The starting design is an 82-residue minibinder that lays its second and third helices against a largely helical patch of a DUF86 domain-containing protein from a Planctomycetaceae bacterium. All structures and binding outcomes here are computational estimates, and none has been measured.

The target, possibly one domain of a longer protein: MSRKRDTWLSRIKAVEREHAAVRFATNRLLEEAEHDPTVIKINVSLREIRNASGRLEGTYVVRLFAEFESGLRSCWSAVRGADPPSRAVDLVNGTAARHAIPHDYIENVHAVRNSRNDLVHERVEVGEPISIAKARGDVCRFFGFLPPDW

The starting binder: MDKKFKIILIVIFKFMKKSIKNQKRRKKYYLELKYKYKYGTENSFKRLLERLKEQLKNGEKSDFGLNKKDLKKVIKILEKLL

Predicted structure:
Amino acid sequence: MSRKRDTWLSRIKAVEREHAAVRFATNRLLEEAEHDPTVIKINVSLREIRNASGRLEGTYVVRLFAEFESGLRSCWSAVRGADPPSRAVDLVNGTAARHAIPHDYIENVHAVRNSRNDLVHERVEVGEPISIAKARGDVCRFFGFLPPDW
Amino acid sequence: MDKKFKIILIVIFKFMKKSIKNQKRRKKYYLELKYKYKYGTENSFKRLLERLKEQLKNGEKSDFGLNKKDLKKVIKILEKLL
Repeated sequence: MSRKRDTWLSRIKAVEREHAAVRFATNRLLEEAEHDPTVIKINVSLREIRNASGRLEGTYVVRLFAEFESGLRSCWSAVRGADPPSRAVDLVNGTAARHAIPHDYIENVHAVRNSRNDLVHERVEVGEPISIAKARGDVCRFFGFLPPDW
Repeated sequence: MDKKFKIILIVIFKFMKKSIKNQKRRKKYYLELKYKYKYGTENSFKRLLERLKEQLKNGEKSDFGLNKKDLKKVIKILEKLL
């Protein structure tokens, strides 16, 4: 039986791999449709596909963070026997305090949380959004401070 | 919370306030201390002490932005309280 920390880490990393698979398929479709639009066999325009492609990574960052949150909530419930905080900020900070997670790891996760919040609220004045690879690395490094099993 | 853990947090706060002038940086560390007050355990404070010692030994940036001199003082106080 896999330990819960490793199982949750695998679930988080699987979100990144799913993004890679969908990105690959989307890029191939866009390349073909550029030269021959009739390859689009469904009632969806090339413009709609381009729009989806541009939003794909952000969508998966939101999913990645949600999976990370679920892992933290699972650990919190098991370790404390109490309901976890509803707000992600309290969940992250409280988890870090209990497991003595270093400041830089906390700060990196909050940067991911803020980028996710910007994506959810469509805040457009931010420069380049966080990449899914960076988001995955930051949340997984934080998650690694949790006990191996709960 | 046990009195010794409150004293530890006050000590860290005191040195951090002197070391960090940037209000945004201080606020983030203040929030960490508040959560350590609410959720910290004796084990989590012992792990913090061990990490600070490692940071001093390796010359790494400390969790609370303490210079080497202040980090040594904080560690010494924590060792006496824990």

Along helix 2, the binder's Lys28, Tyr29 and Glu32 gather around the target's His103 and Glu107, while Tyr35, Lys36 and Tyr39 follow the target helix running from Asp90 to Ala97. The binder's Thr41, in the connecting loop, and Ser44, Arg47 and Arg51, on helix 3, meet the target from Arg98 to Pro102. Each candidate is compared with its parent, the leading design at that point.

The first candidate carries Tyr29Gln, Tyr39Gly and Ser44Leu. Tyr29 rests on the target's His103, Tyr39 on its Trp76, Arg80 and Gly94, and Ser44 on its Arg98. Adding these replacements should make binding much weaker. The model cannot place the binder reliably. Removing two aromatic rings plausibly costs a lot of buried surface, though the three changes cannot be separated.

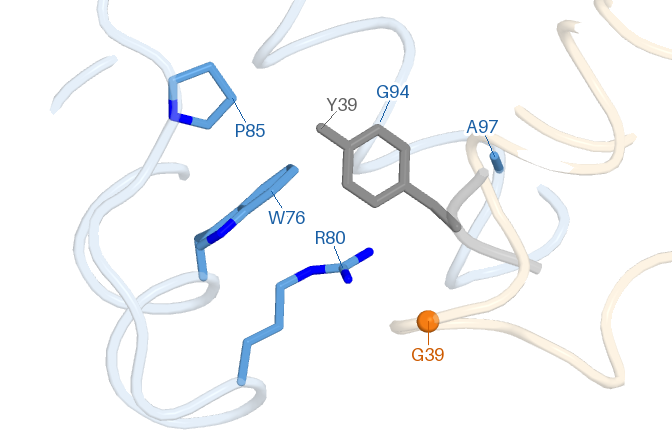
Tyr39Gly, overlaid on the parent's pose near Trp76, Arg80 and Gly94, with the old side chain gray, the new one orange and target residues blue. Throughout, dashed lines are the polar contacts of just the one model drawn; a bond that most other predictions lack is treated as absent in the text.

Next come Glu32Met, Tyr39Asp and Arg51Tyr. Glu32 hydrogen-bonds to the target's His103 and touches its Ile106, Tyr39 covers its Trp76 and Gly94, and Arg51 bonds to its Ala100 backbone beside Pro102. With these, the binder is expected to bind far less tightly. No dependable arrangement emerges. Methionine lacks glutamate's hydrogen-bonding oxygens and aspartate is a poor stand-in for a ring, so either could be responsible.

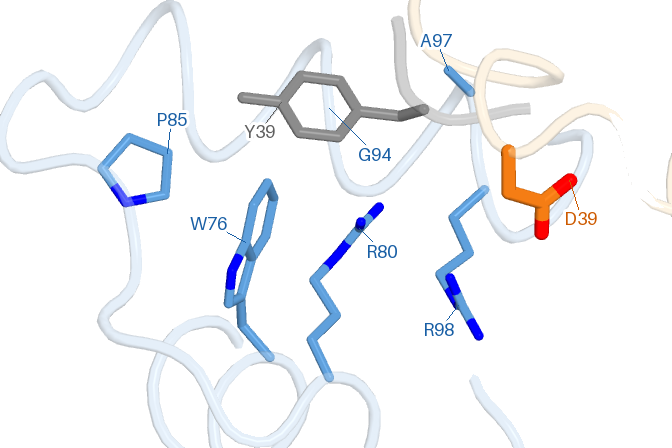
Tyr39Asp, overlaid on the parent's pose, with the target's Trp76, Arg80 and Gly94.

Tyr35Met is made alone, at a helix 2 residue that lies over the target's Asp90 and Asn93 and hydrogen-bonds to Asp90. On a quick computed pass, it seems to hurt binding badly. The docking becomes uncertain. Methionine keeps hydrophobic bulk, so the flat ring, its hydroxyl or both appear to matter.

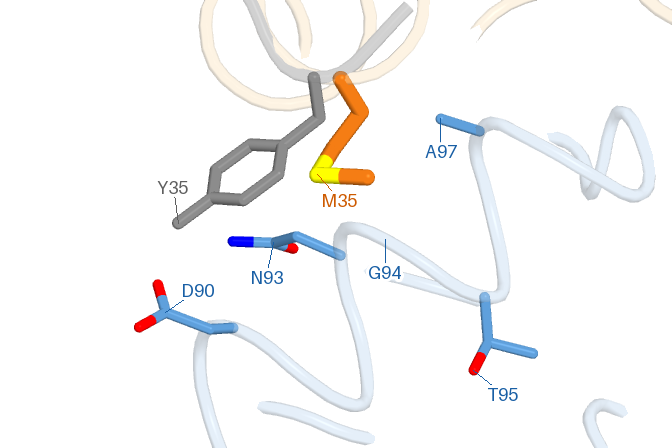
Tyr35Met, overlaid on the parent's pose, with the target's Asp90 and Asn93.

Glu32Asp shortens the partner of the target's His103, Lys36Arg alters the residue over its Ala97, and Lys61Leu changes a loop residue with no consistent target contact. Where these are made, predicted affinity slips. There is no trustworthy pose to inspect, but aspartate's shorter reach is one possible cause.

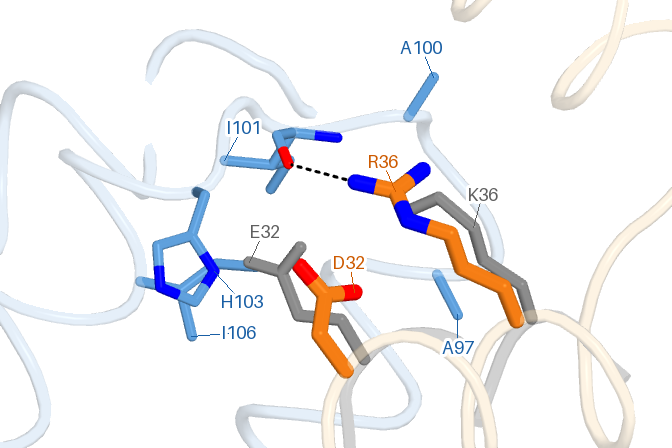
Lys36Arg and Glu32Asp, with the target's Ala97, His103 and Ile106.

Leu31Lys changes a helix 2 residue with no lasting hold on the target, and Thr41Asp changes the loop residue against the target's Arg98. The binder bearing both is predicted to stick better than the parent. Asp41 forms a salt bridge with Arg98, while Lys31 only grazes the target's Val89 and Asn93. The binder's Ser44 and Arg47 now bond to the Arg98 backbone, Arg47 giving up its bond to the target's His99, and the binder's Tyr39 gains a backbone hydrogen bond to the target's Arg80. Charge pairing is an attractive explanation, though neither replacement is isolated. Both carry forward.

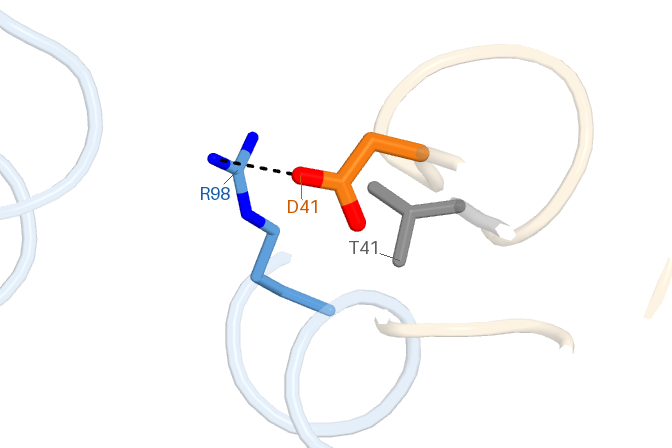
Thr41Asp beside the target's Arg98.

On this new parent, Ser44Gln replaces the serine bonded to the target's Arg98 backbone, and Asp63Glu lengthens a loop residue lying against its Pro102. With these in place, the binder is predicted to underperform the parent by a wide margin. Its position is unresolved. Serine may suit a close approach to the backbone that leaves no room for glutamine.

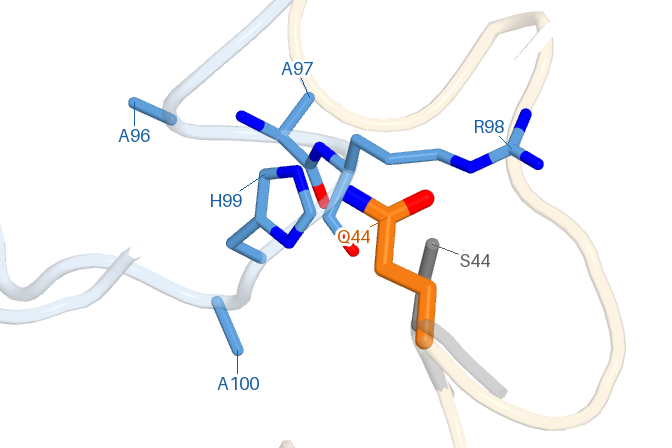
Ser44Gln, overlaid on the parent's pose, with the target's Ala97, Arg98 and His99.

Tyr35Glu replaces the ring bonded to the target's Asp90, and Asp41Asn neutralizes the partner of its Arg98. Adding the pair should make binding far weaker. The model settles on no clear complex. Glutamate would both remove the ring and bring negative charge up to Asp90, which seems the likelier problem.

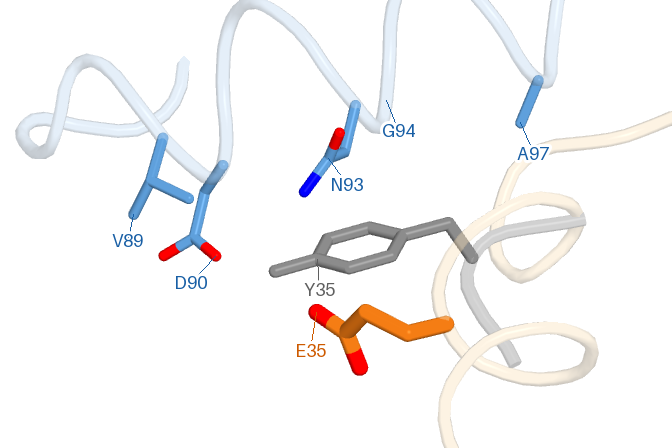
Tyr35Glu, overlaid on the parent's pose, with the target's Asp90 and Asn93.

The next candidate combines Lys36Phe, Arg51Tyr and Asp63Asn. In the parent, Lys36 bonds to the target's Ala97 backbone, and Arg51 and Asp63 both lean on its Pro102. With these, the binder is expected to bind more tightly. Phe36 covers the target's Ala97 and Ala100, Tyr51 meets its Ala100 and Phe145, and Asn63 bonds to the Ala100 backbone while staying against Pro102. The binder's Leu48 also joins in at Ala100, although Asp41 loses Arg98 and Tyr39 no longer leans on Arg80.

The gain probably comes from enclosing a small nonpolar patch, since alanine leaves room for rings to approach closely. No replacement can take sole credit, but Arg51Tyr was evidently not enough to rescue its earlier companions. All three carry forward.

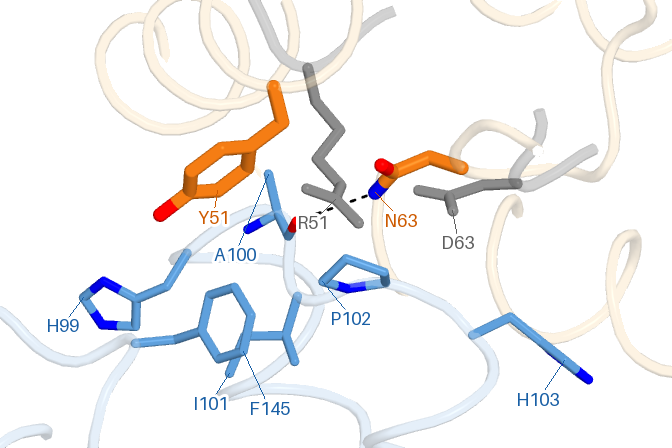
Arg51Tyr and Asp63Asn, with the target's Ala100, Pro102 and Phe145.

Arg47Gln follows, at a helix 3 residue that now only brushes the target's His99, Ala100 and Phe145. A quick look at the prediction suggests that it helps binding. Gln47 settles against Ala100. A shorter, uncharged side chain probably suits the edge of this nonpolar patch better than a loosely held arginine. This candidate becomes the parent.

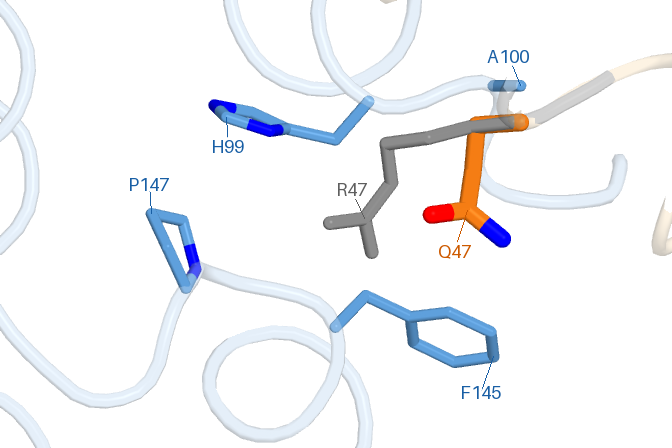
Arg47Gln, with the target's His99, Ala100 and Phe145.

Glu32Lys reverses the charge of the residue that meets the target's His103 and Ile106. Where it is made, computed affinity falls steeply. No convincing pose remains. As a lone change it shows that this position matters, probably because lysine cannot accept a hydrogen bond from the histidine.

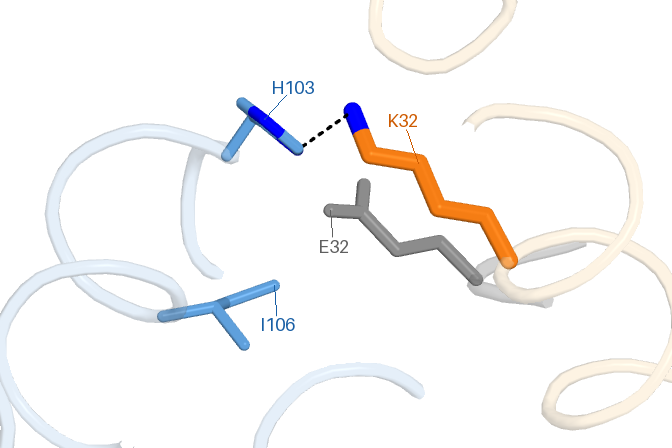
Glu32Lys, with the target's His103 and Ile106.

Lys28Arg, Phe36Met and Tyr39Trp all keep the broad character of their side chains. Lys28 touches the target's His103 and forms a salt bridge with its Glu107, Phe36 covers its Ala97 and Ala100, and Tyr39 its Trp76 and Gly94. The binder bearing these is predicted to stick much worse than the parent. Arg28 keeps His103 but loses the salt bridge, and Met36 merely skims Ala97. Trp39 adds the target's Pro85 and a backbone hydrogen bond to its Arg80, and the binder's Asp41 returns to Arg98, but those gains apparently fail to cover the losses.

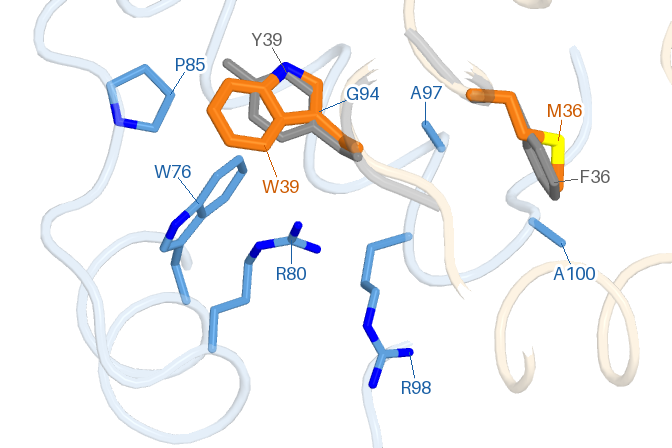
Tyr39Trp and Phe36Met, with the target's Trp76, Pro85, Ala97 and Ala100.

Lys28Tyr removes the charge paired with the target's Glu107, and Tyr39Leu replaces the ring over its Trp76 and Gly94. With both in place, the binder is modelled as falling far short of the parent. It has no well-defined placement. Both ends of the helix 2 contact may be loosened, since tyrosine cannot make a salt bridge and leucine offers no flat face to lay over glycine.

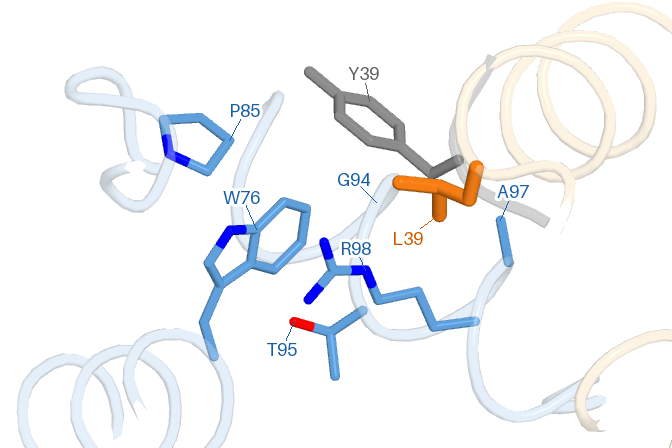
Tyr39Leu, overlaid on the parent's pose, with the target's Trp76 and Gly94.

Tyr35Asn and Ser44Asp change the hydrogen-bond partners of the target's Asp90 and its Arg98 backbone, respectively. Adding them should weaken binding greatly. The model is again unsure where the binder sits. Asparagine probably lacks tyrosine's reach, and aspartate, unlike serine, cannot ordinarily donate a hydrogen bond to a backbone carbonyl.

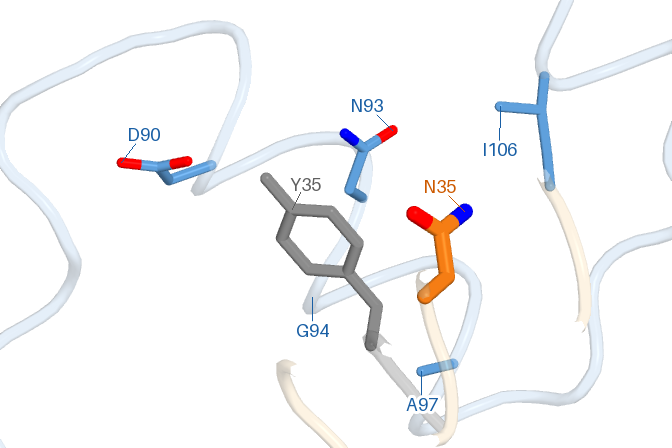
Tyr35Asn, with the target's Asp90 and Asn93.

Tyr29Arg and Glu32Asp alter two residues against the target's His103, with Glu32 also reaching its Ile106. With these, the binder is expected to bind much less tightly. Both new side chains hydrogen-bond to His103, and a few contacts appear elsewhere. However, Asp32 misses Ile106, the binder's Lys28 eases away from His103 and Glu107, and its Lys61 loses a salt bridge that the parent makes with the target's Asp104. Bonding to the histidine seems insufficient without the surrounding fit.

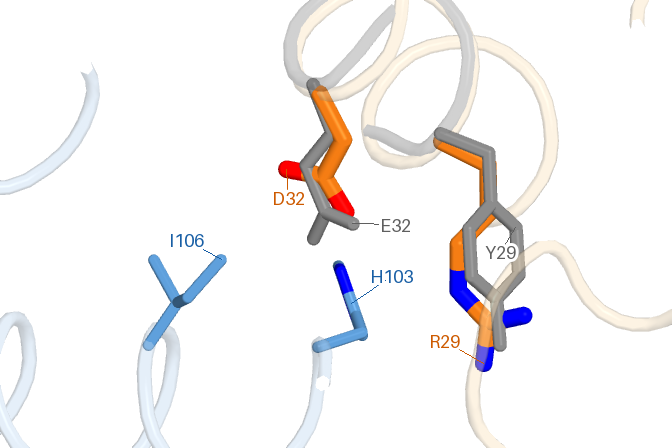
Glu32Asp and Tyr29Arg, with the target's His103 and Ile106.

Gln55Arg changes a helix 3 residue in glancing contact with the target's Pro102. At a first computed look, it seems to hurt binding severely. Arg55 lies more fully against Pro102 and the binder's Gln47 picks up the target's His99, but the bridge from Lys61 to the target's Asp104 is gone. The added positive charge may displace that lysine, although the contacts hardly explain so large a drop.

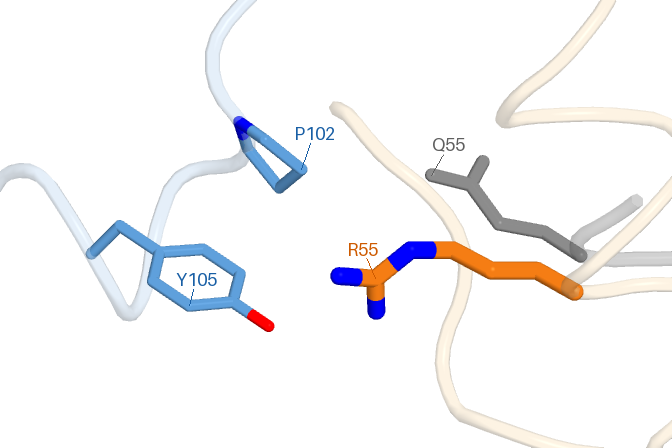
Gln55Arg, with the target's Pro102 and Tyr105.

Gln47Leu puts a hydrophobic side chain where glutamine meets the target's Ala100. Where it is made, predicted affinity is roughly preserved. Leu47 shifts to the target's His99, and the binder's Leu48 lets go of Ala100. The trade appears even, suggesting that glutamine's amide is dispensable. The parent keeps Gln47.

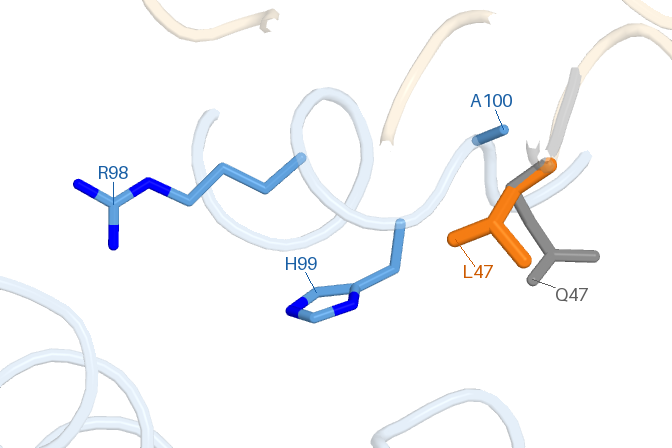
Gln47Leu, with the target's His99 and Ala100.

Lys31Met changes a residue just within reach of the target's Asn93, while Gln47Met and Leu48Val change two that lie against its Ala100. The binder bearing all three is predicted to stick far worse than the parent. Met31 makes no stable contact, Met47 touches the target's His99 and Ala100, and Val48 keeps Ala100. The binder's Tyr39 regains the target's Arg80, while Lys61 again parts from its Asp104. That loss may contribute, as may valine's poor fit in helices, but the contacts give no clear answer.

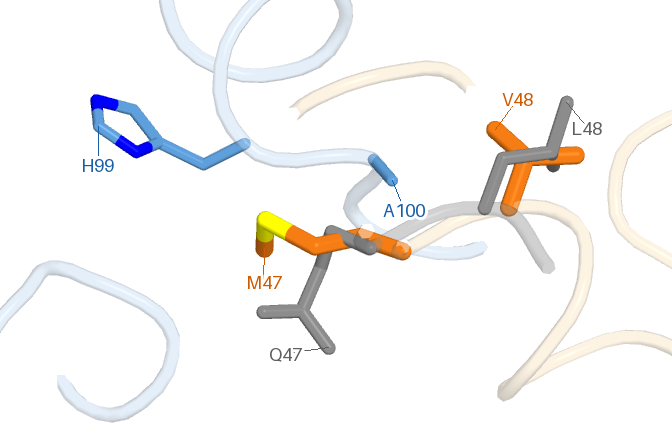
Gln47Met and Leu48Val, with the target's His99 and Ala100.

Lys28Trp, Glu32Ser and Tyr35Asn replace the partners of the target's Glu107, His103 and Asp90, respectively. With these in place, the binder is predicted to underperform the parent badly. Trp28 bonds to His103 but leaves Glu107 unpaired, Ser32 scarcely reaches His103, and Asn35 keeps only the target's Asn93. The bridge from Lys61 to the target's Asp104 also disappears. New contacts from the binder's Ser44 and Gln47 to the target's Ala97 and His99 apparently cannot compensate.

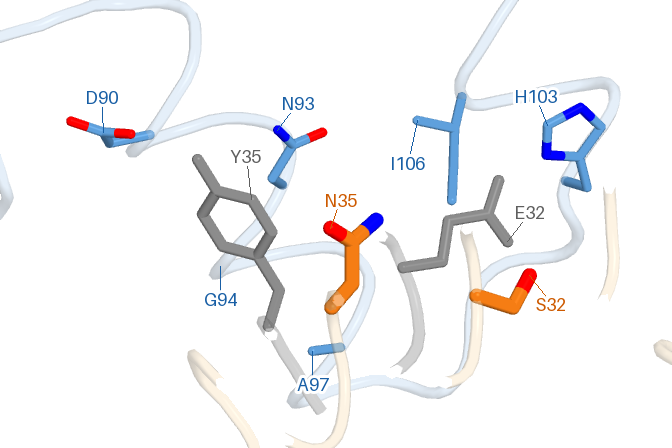
Tyr35Asn and Glu32Ser, with the target's Asp90, Asn93, His103 and Ile106.

The best design overall is therefore the candidate that introduced Arg47Gln, which also carries Leu31Lys, Thr41Asp, Lys36Phe, Arg51Tyr and Asp63Asn. It is predicted to bind far better than the start, and its interface is modelled with confidence.

Its sequence: MDKKFKIILIVIFKFMKKSIKNQKRRKKYYKELKYFYKYGDENSFKQLLEYLKEQLKNGEKSNFGLNKKDLKKVIKILEKLL

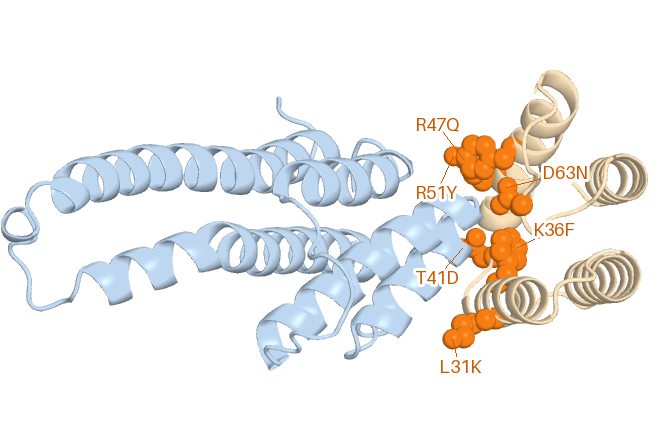
The final complex, with the target pale blue, the binder pale orange and side chains that differ from the start shown as orange spheres.

Against this target, the predictions favor a nonpolar cluster around the target's Ala100, held between polar anchors. The binder's Phe36, Leu48 and Tyr51 form that cluster, extending to the target's Ala97 and Phe145, with glutamine or leucine preferred to arginine at position 47. Small polar side chains suit the nearby target backbone, Ser44 at Arg98 and Asn63 at Ala100. Asp41 arrived with an improvement, but its salt bridge does not persist and appears optional.

On helix 2, the clearest preferences are for tyrosine at 35, facing the target's Asp90, and glutamate at 32, facing its His103 and Ile106. Tyr29 against the target's His103 and Tyr39 over its Trp76 and Gly94 also look worth keeping, though neither was changed alone, as do Lys28 and Lys61 opposite its Glu107 and Asp104. The predictions argue against losing the rings, shortening or reversing the charge of Glu32, enlarging Ser44, placing arginine at 55, or trading those lysine salt bridges for extra contact elsewhere.